Student: The target is a bacterial DinB-like domain-containing protein: MQEVLGRPHAQRLRHDLDEIRAELVQAVNELTPGGFDWAPRPDMRSCKQLLQEVGAMEALSRRWVTHRELPDWEATSQALGGEDAPSTLSALEGVRSETLEYLDRCTEEQLETPIPIPEEWRQYFEGTSEIEPEELLRWVARHEYYHVGQLNTYGFLRAANGGLQSGA

The starting binder is a nanobody: QVQLVESGGGLVQAGGSLRLSCGASGTGSFIPLMGWYRQASGKQRELVASILFGFYIKYADSVKGRFTISRDNAKNTVYLQMNSLKPEDTAVYYCKAIAGLGASAETYWGQGTQVTVSS

This is the structural model for those sequences.
Amino acid sequence: MQEVLGRPHAQRLRHDLDEIRAELVQAVNELTPGGFDWAPRPDMRSCKQLLQEVGAMEALSRRWVTHRELPDWEATSQALGGEDAPSTLSALEGVRSETLEYLDRCTEEQLETPIPIPEEWRQYFEGTSEIEPEELLRWVARHEYYHVGQLNTYGFLRAANGGLQSGA
Amino acid sequence: QVQLVESGGGLVQAGGSLRLSCGASGTGSFIPLMGWYRQASGKQRELVASILFGFYIKYADSVKGRFTISRDNAKNTVYLQMNSLKPEDTAVYYCKAIAGLGASAETYWGQGTQVTVSS
């Protein structure tokens, strides 16, 4: 395990974000191009939609940490969706670069000092009114990794179904 | 529009178990939060358990260790395993979902399922 000097929380967050992103990219590459707009069922979200969710969650969380601003979810999500997997992943790298810039410049004290949860998000965090920036950005990593697992499963299901969507 | 359909309620003796399920239908929507609330006769509706994104879980203190929430995000289906049931758990149990995130988020409720725990 690499030793983390000076800013252990920021370095551990960066490490996890990087490793999870590598797994996301691999899952997407194995599923695409044919699976970019595909889902196992008509009522499930496609690979594209899951990538938009991943990027929007990071973008909103980072913007709140750095500016106490909460961008519009729909507009942010729509702006991240490209015509194909490479362009969509490129948009996600744009979002990631701002997160990494913050992690390169923040102090450990800033990461561990609780900030208010956005009013619009309090219903999701019942009983909690504050969160550490470290924990909120850790949630970004956990959320992304959950979808890595989903997309790997999509890949197995698509191969088993010959690439056809189930249902009408 | 999200429709929530609960199932699994019923009558059970104290110490018994029930499993509730709630499916969101008619949507490919982003639904970050799903959960369970309950309302006993003459009381306010209260949180039982919620799960955010399939991994961030909150429980009411009165059910910790006895109830377990879980979620299948691919199907937008949430489950509540209720063990060691007590007469105090008797209530109508409501499924809740929040679709979207931020200012445009919309909250949905199921019609409720009765859980009755006899002594």

How does it sit?

Tutor: Target and binder are modelled together, so every structure and binding outcome here is a prediction, not a measurement. Numbering is sequential along each chain. The binder's CDR2 sets L52, F53, F55 and Y56 around target W139. CDR1 and CDR3 meet at target Y124, while binder Y37 and K96 make polar contacts with target E126.

Student: Take binder replacements F53N and F55T. F53 touches target M57, W139 and H143, and F55 touches W139, R142 and H143.

Tutor: This mutant is predicted to bind far worse and cannot be placed reliably. Small polar side chains probably cover that largely aromatic patch poorly. The start remains the template, the best design so far.

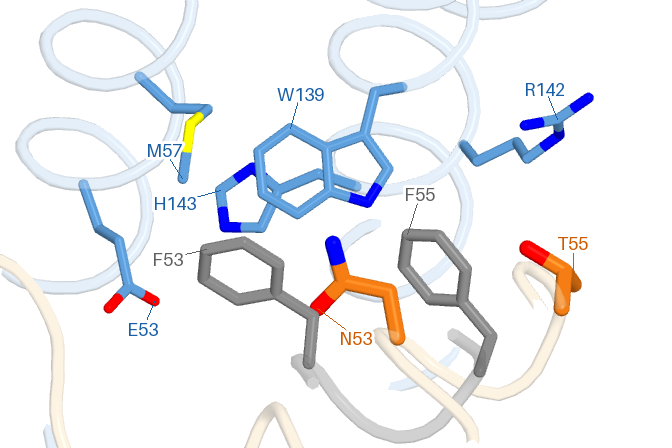
F53N and F55T near target M57, W139 and H143, with old side chains gray, new ones orange and target residues blue. The close-ups each come from a single predicted structure, whose polar contacts are dashed; the text follows the consensus of the predictions, so the two can differ.

Student: What about L33Y and L101F? Both leucines touch target Y124, and L101 also meets M57, W73 and W121.

Tutor: Predicted affinity is higher, and this becomes the template. Y33 keeps target Y124 and adds a hydrogen bond to E126, while F101 keeps the leucine's partners. The new bond, fuller aromatic packing or both may help.

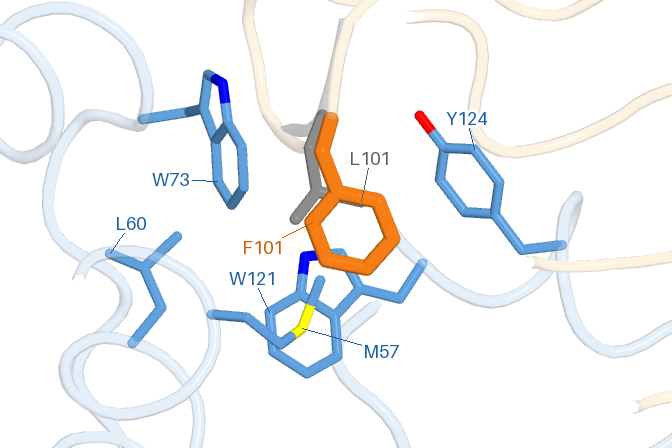
L101F among target M57, W73, W121 and Y124.

Student: And G28D in CDR1 with I57T in CDR2? Neither old residue consistently touches the target.

Tutor: The mutant is superior by the score, so both carry forward. Neither new residue makes steady contact either. Binder L52 regains a contact with target F125, but the contacts don't clearly explain the gain.

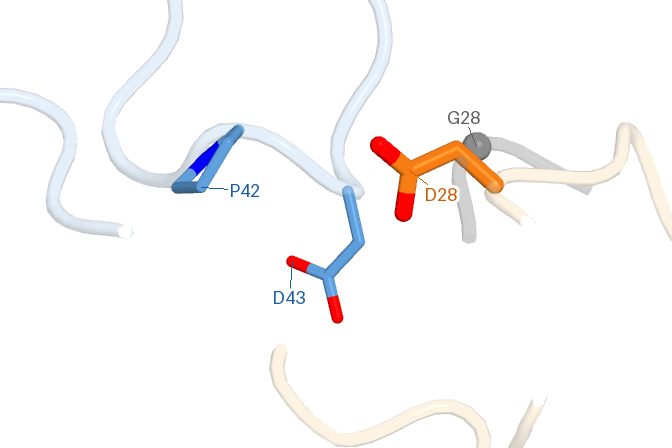
G28D near target P42 and D43, with the old binder laid onto the new pose.

Student: K58H and G102Q? K58 hydrogen-bonds to target T128, and G102's backbone to Y124.

Tutor: This is predicted to bind better and becomes the template. H58 rests against target E126 and bonds to its backbone. Q102 keeps the Y124 bond, contacts target L70, W73 and W121, and hydrogen-bonds to W121 and the P71 backbone. Glutamine plausibly fills unused space, though H58 may contribute too.

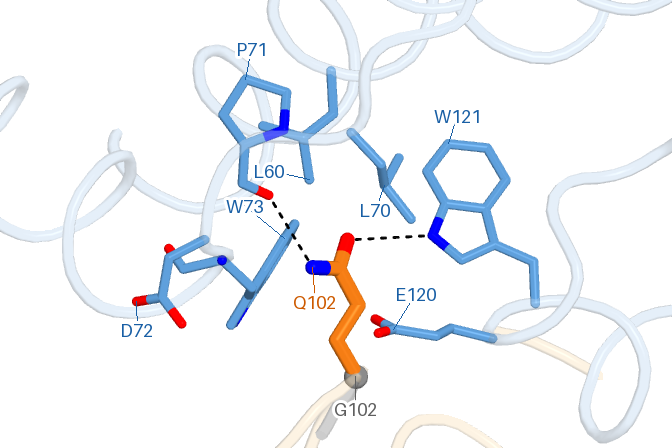
G102Q beside target L70, P71, W73 and W121.

Student: How about F55S and F101L? F55 now lies against target W139, R142, H143 and Y146, and F101 against M57, W73, W121 and Y124.

Tutor: Predicted affinity is far lower, with no trustworthy pose, so the template stays. Removing rings from both hydrophobic patches probably costs too much packing.

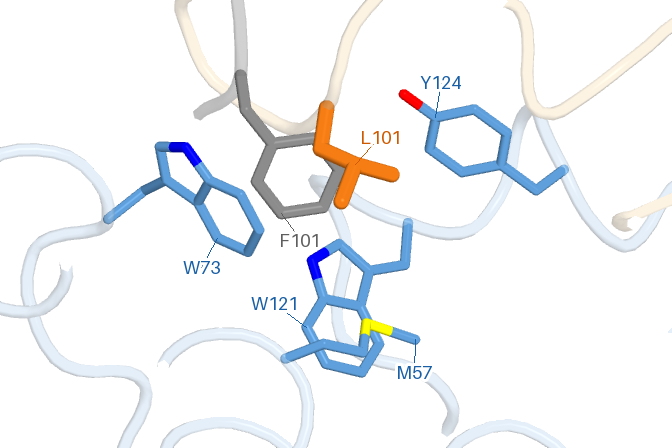
F101L among target M57, W73, W121 and Y124.

Student: Y33E with S104G? Y33 touches target Y124 and bonds to E126, while S104 in CDR3 grazes E74.

Tutor: It is far inferior by the score, and no reliable complex emerges. Glutamate may be repelled by target E126, and glycine may loosen the loop.

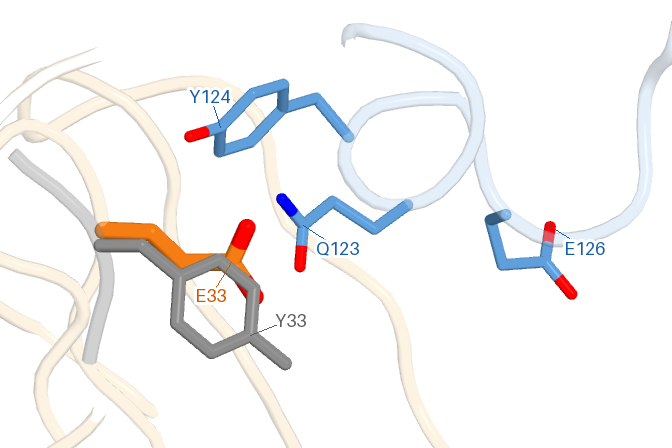
Y33E near target Q123, Y124 and E126.

Student: What of P32L and I98L? P32 brushes target Y124, and I98 rests on Q123 and Y124.

Tutor: The mutant is predicted to bind much worse. L98 keeps both partners and L32 skims target E53 and M57, but binder F30 loses target W73 and binder F53 loses target E53. Removing proline perhaps reshapes CDR1.

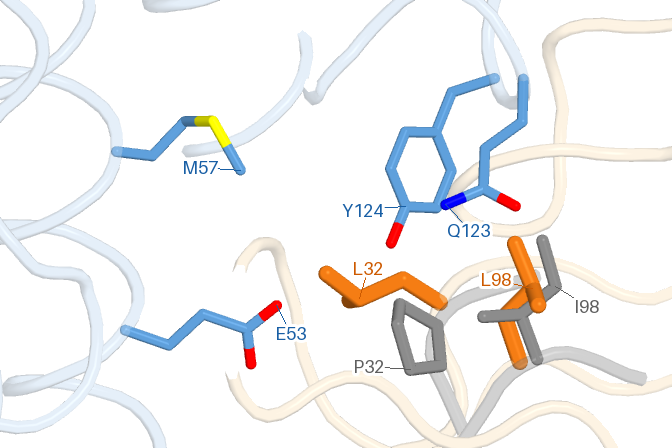
I98L and P32L with target E53, M57, Q123 and Y124.

Student: Y33F and S50E? Y33 bonds to target E126, which S50 in CDR2 only just reaches.

Tutor: Predicted affinity is much lower. F33 keeps target Y124 but loses E126, and E50 grazes Y124, F125 and E126. The missing hydroxyl and the added negative charge are both plausible causes.

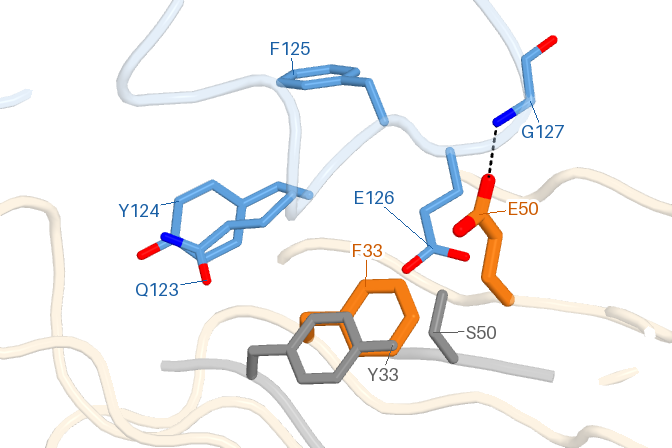
Y33F and S50E beside target Y124, F125 and E126.

Student: Suppose Y33F comes with F53N. Y33 engages target Y124 and E126, and F53 now touches target E53, M57, W139 and H143.

Tutor: By the score, that is far inferior. F33 retains only target Y124, and N53 only W139, suggesting that both regions of the interface suffer.

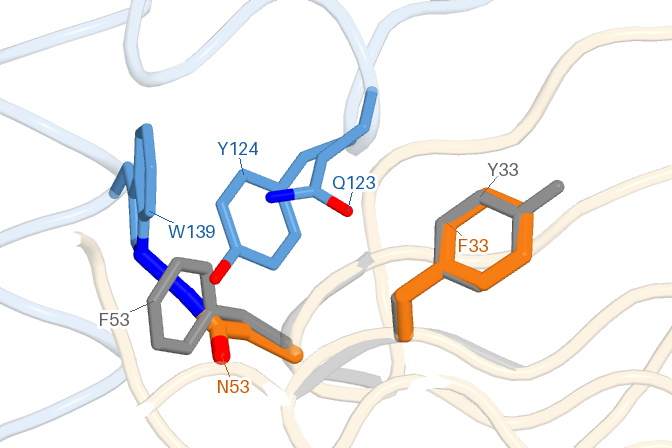
F53N and Y33F near target Y124 and W139, with the old binder laid onto the new pose.

Student: Y33A and G100D? Y33's ring meets target Y124, and G100's backbone hydrogen-bonds to that same residue.

Tutor: This is predicted to bind far worse, and its placement is uncertain. Alanine removes both ring and hydroxyl, and aspartate may crowd a position suited to glycine.

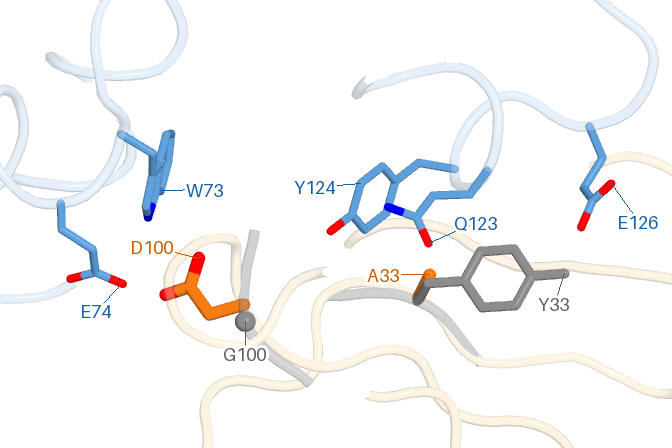
Y33A and G100D near target W73, E74, Y124 and E126, with the mutant laid onto the template's pose.

Student: And Y33H with S104R? Y33 contacts target Y124 and E126, and S104 lightly touches E74.

Tutor: Predicted affinity is far lower. H33 keeps target Y124 and a bond to E126, R104 finds no steady partner, and binder F30 trades target R45 and W73 for H143 and Y146. The bond alone may be insufficient, although arginine could be responsible.

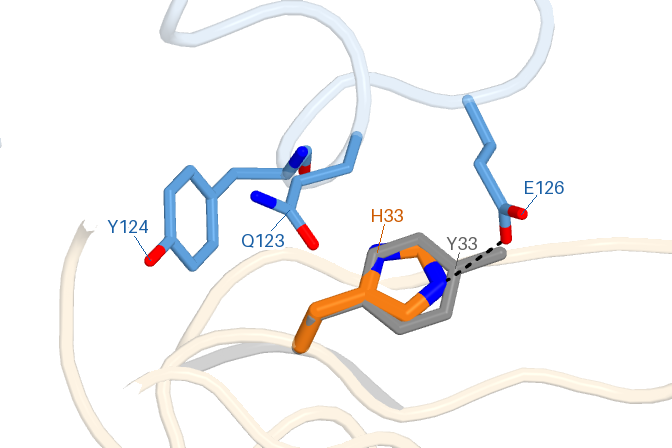
Y33H near target Y124 and E126, with the old binder laid onto the new pose.

Student: F101L and A103Y, both in CDR3? F101 meets target M57, W73, W121 and Y124, while A103 has no lasting contact.

Tutor: The pair is far inferior by the score. Y103 bonds to target E120, but L101 loses M57 and W121, and binder Q102 also loses W121. The added contact apparently cannot offset those losses.

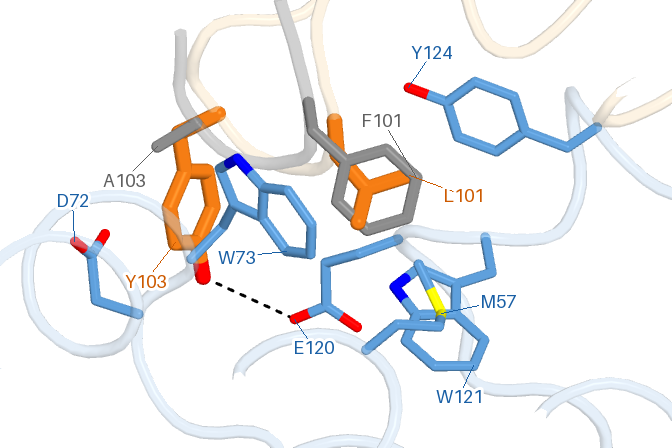
F101L and A103Y with target M57, W73, E120 and W121.

Student: What about I98Q and G100Y? I98 lies on target Q123 and Y124, and G100's backbone bonds to Y124.

Tutor: It is predicted to bind much worse, without a dependable pose. Tyrosine may not fit where glycine sits, and glutamine gives up hydrophobic surface.

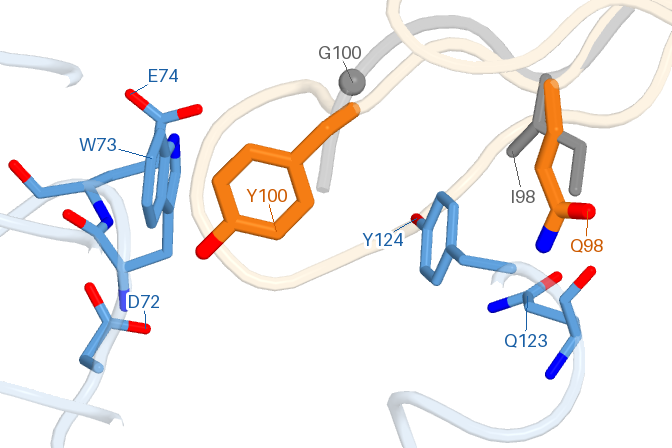
G100Y and I98Q near target W73, Q123 and Y124, with the mutant laid onto the template's pose.

Student: S29K and F55N? S29 in CDR1 touches target D43, and F55 covers W139, R142, H143 and Y146.

Tutor: Predicted affinity is much lower. K29 brushes target R45 and Y146, and N55 keeps only R142. Lost aromatic packing is a likely cause, though CDR1's contacts also rearrange.

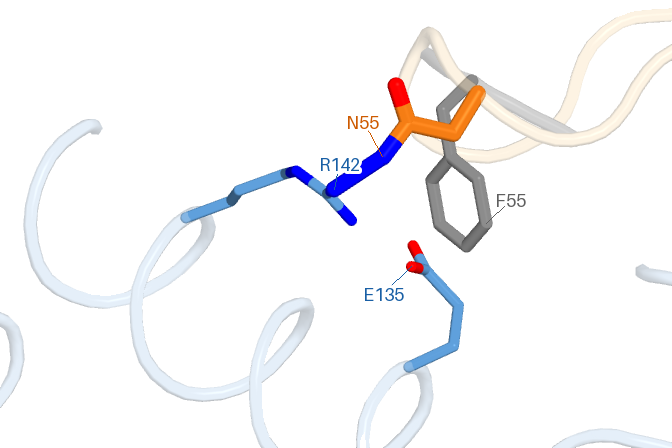
F55N near target E135 and R142, with the old binder laid onto the new pose.

Student: F53L and I98L? F53 meets target E53, M57, W139 and H143, and I98 meets Q123 and Y124.

Tutor: This mutant is far inferior by the score. L98 keeps its partners, but L53 reaches only target W139. Hydrophobicity without the ring's reach may not suffice, though I98L could also cost something.

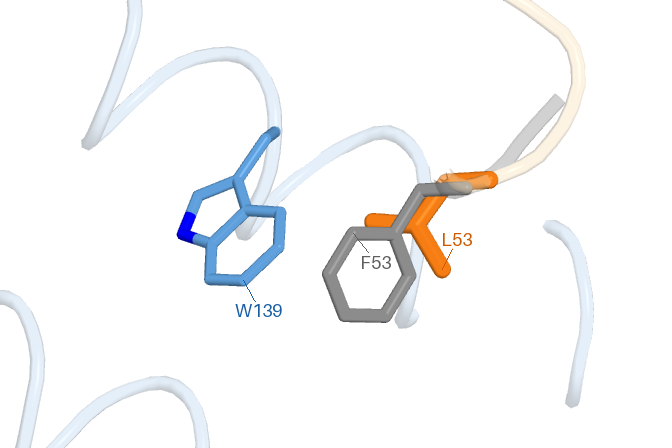
F53L beside target W139, with the old binder laid onto the new pose.

Student: Y33L with Y56S? Y33 contacts target Y124 and E126, and Y56 lies against F125 and W139.

Tutor: It is predicted to bind far worse. L33 touches both partners without the hydrogen bond, and S56 merely grazes target R142. The lost bond and the lost packing could each matter.

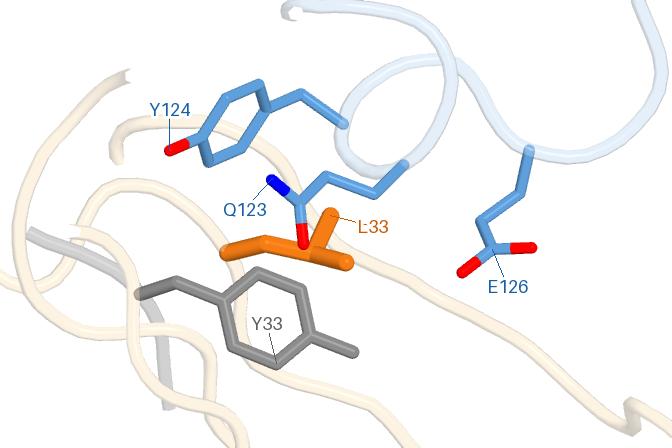
Y33L near target Q123, Y124 and E126.

Student: How about L52T and F55L? L52 touches target Y124, F125 and W139, and F55 touches W139, R142, H143 and Y146.

Tutor: Predicted affinity is lower. The pose shifts, T52 keeps only target F125, and L55 scarcely reaches R142. Smaller side chains probably seat CDR2 less well on W139.

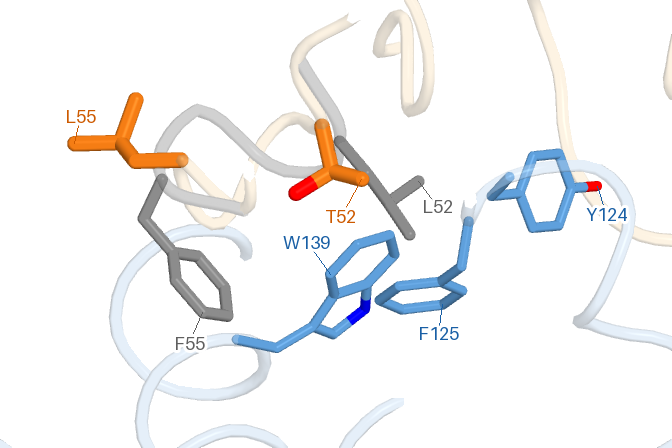
F55L and L52T near target Y124, F125 and W139, with the old binder laid onto the new pose.

Student: And L52V with A105V? L52 spans target Y124, F125 and W139, while A105 in CDR3 skims Q123 and Y124.

Tutor: The mutant is predicted to bind far worse. V105 still only skims its neighbours, V52 loses target W139, and the binder shifts. Leucine's length may matter, since threonine also misses W139, but neither replacement comes alone.

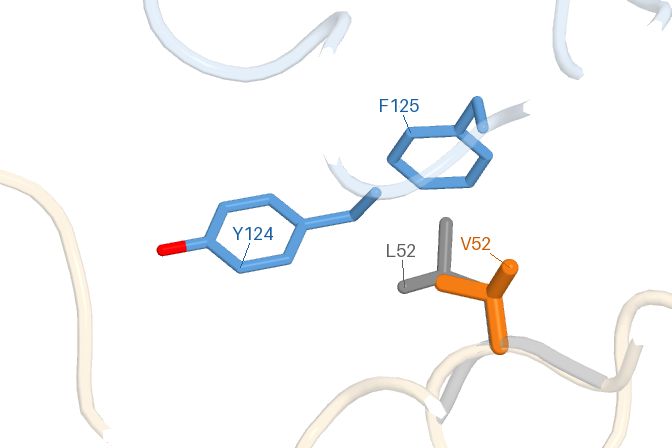
L52V near target Y124 and F125, with the old binder laid onto the new pose.

Student: Which design is best overall?

Tutor: The template carrying G28D, L33Y, I57T, K58H, L101F and G102Q. It is predicted to bind far better than the start, with a confidently modelled interface. Its sequence is: QVQLVESGGGLVQAGGSLRLSCGASGTDSFIPYMGWYRQASGKQRELVASILFGFYTHYADSVKGRFTISRDNAKNTVYLQMNSLKPEDTAVYYCKAIAGFQASAETYWGQGTQVTVSS

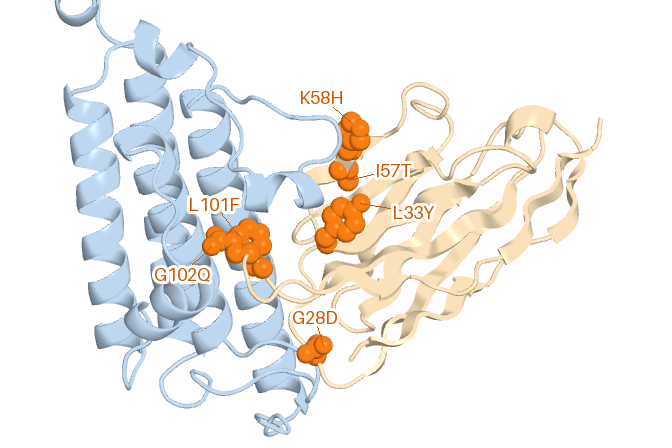
The final complex, with the target pale blue, the binder pale orange and side chains that differ from the start as orange spheres.

Student: So what does this target want from a binder?

Tutor: The replacements come in pairs, so individual roles are inferred. In CDR2, the predictions favor leucine at 52 and aromatic rings at 53, 55 and 56, gathered around target W139. They favor tyrosine at binder 33, which both lies against target Y124 and bonds to E126, with histidine at 58 reaching E126's backbone. In CDR3, they favor isoleucine at 98 and glycine at 100 beside target Y124, then phenylalanine at 101 and glutamine at 102 against target W73 and W121. They argue against shrinking those aromatic side chains, placing acidic ones near target E126, crowding binder G100 or replacing binder P32.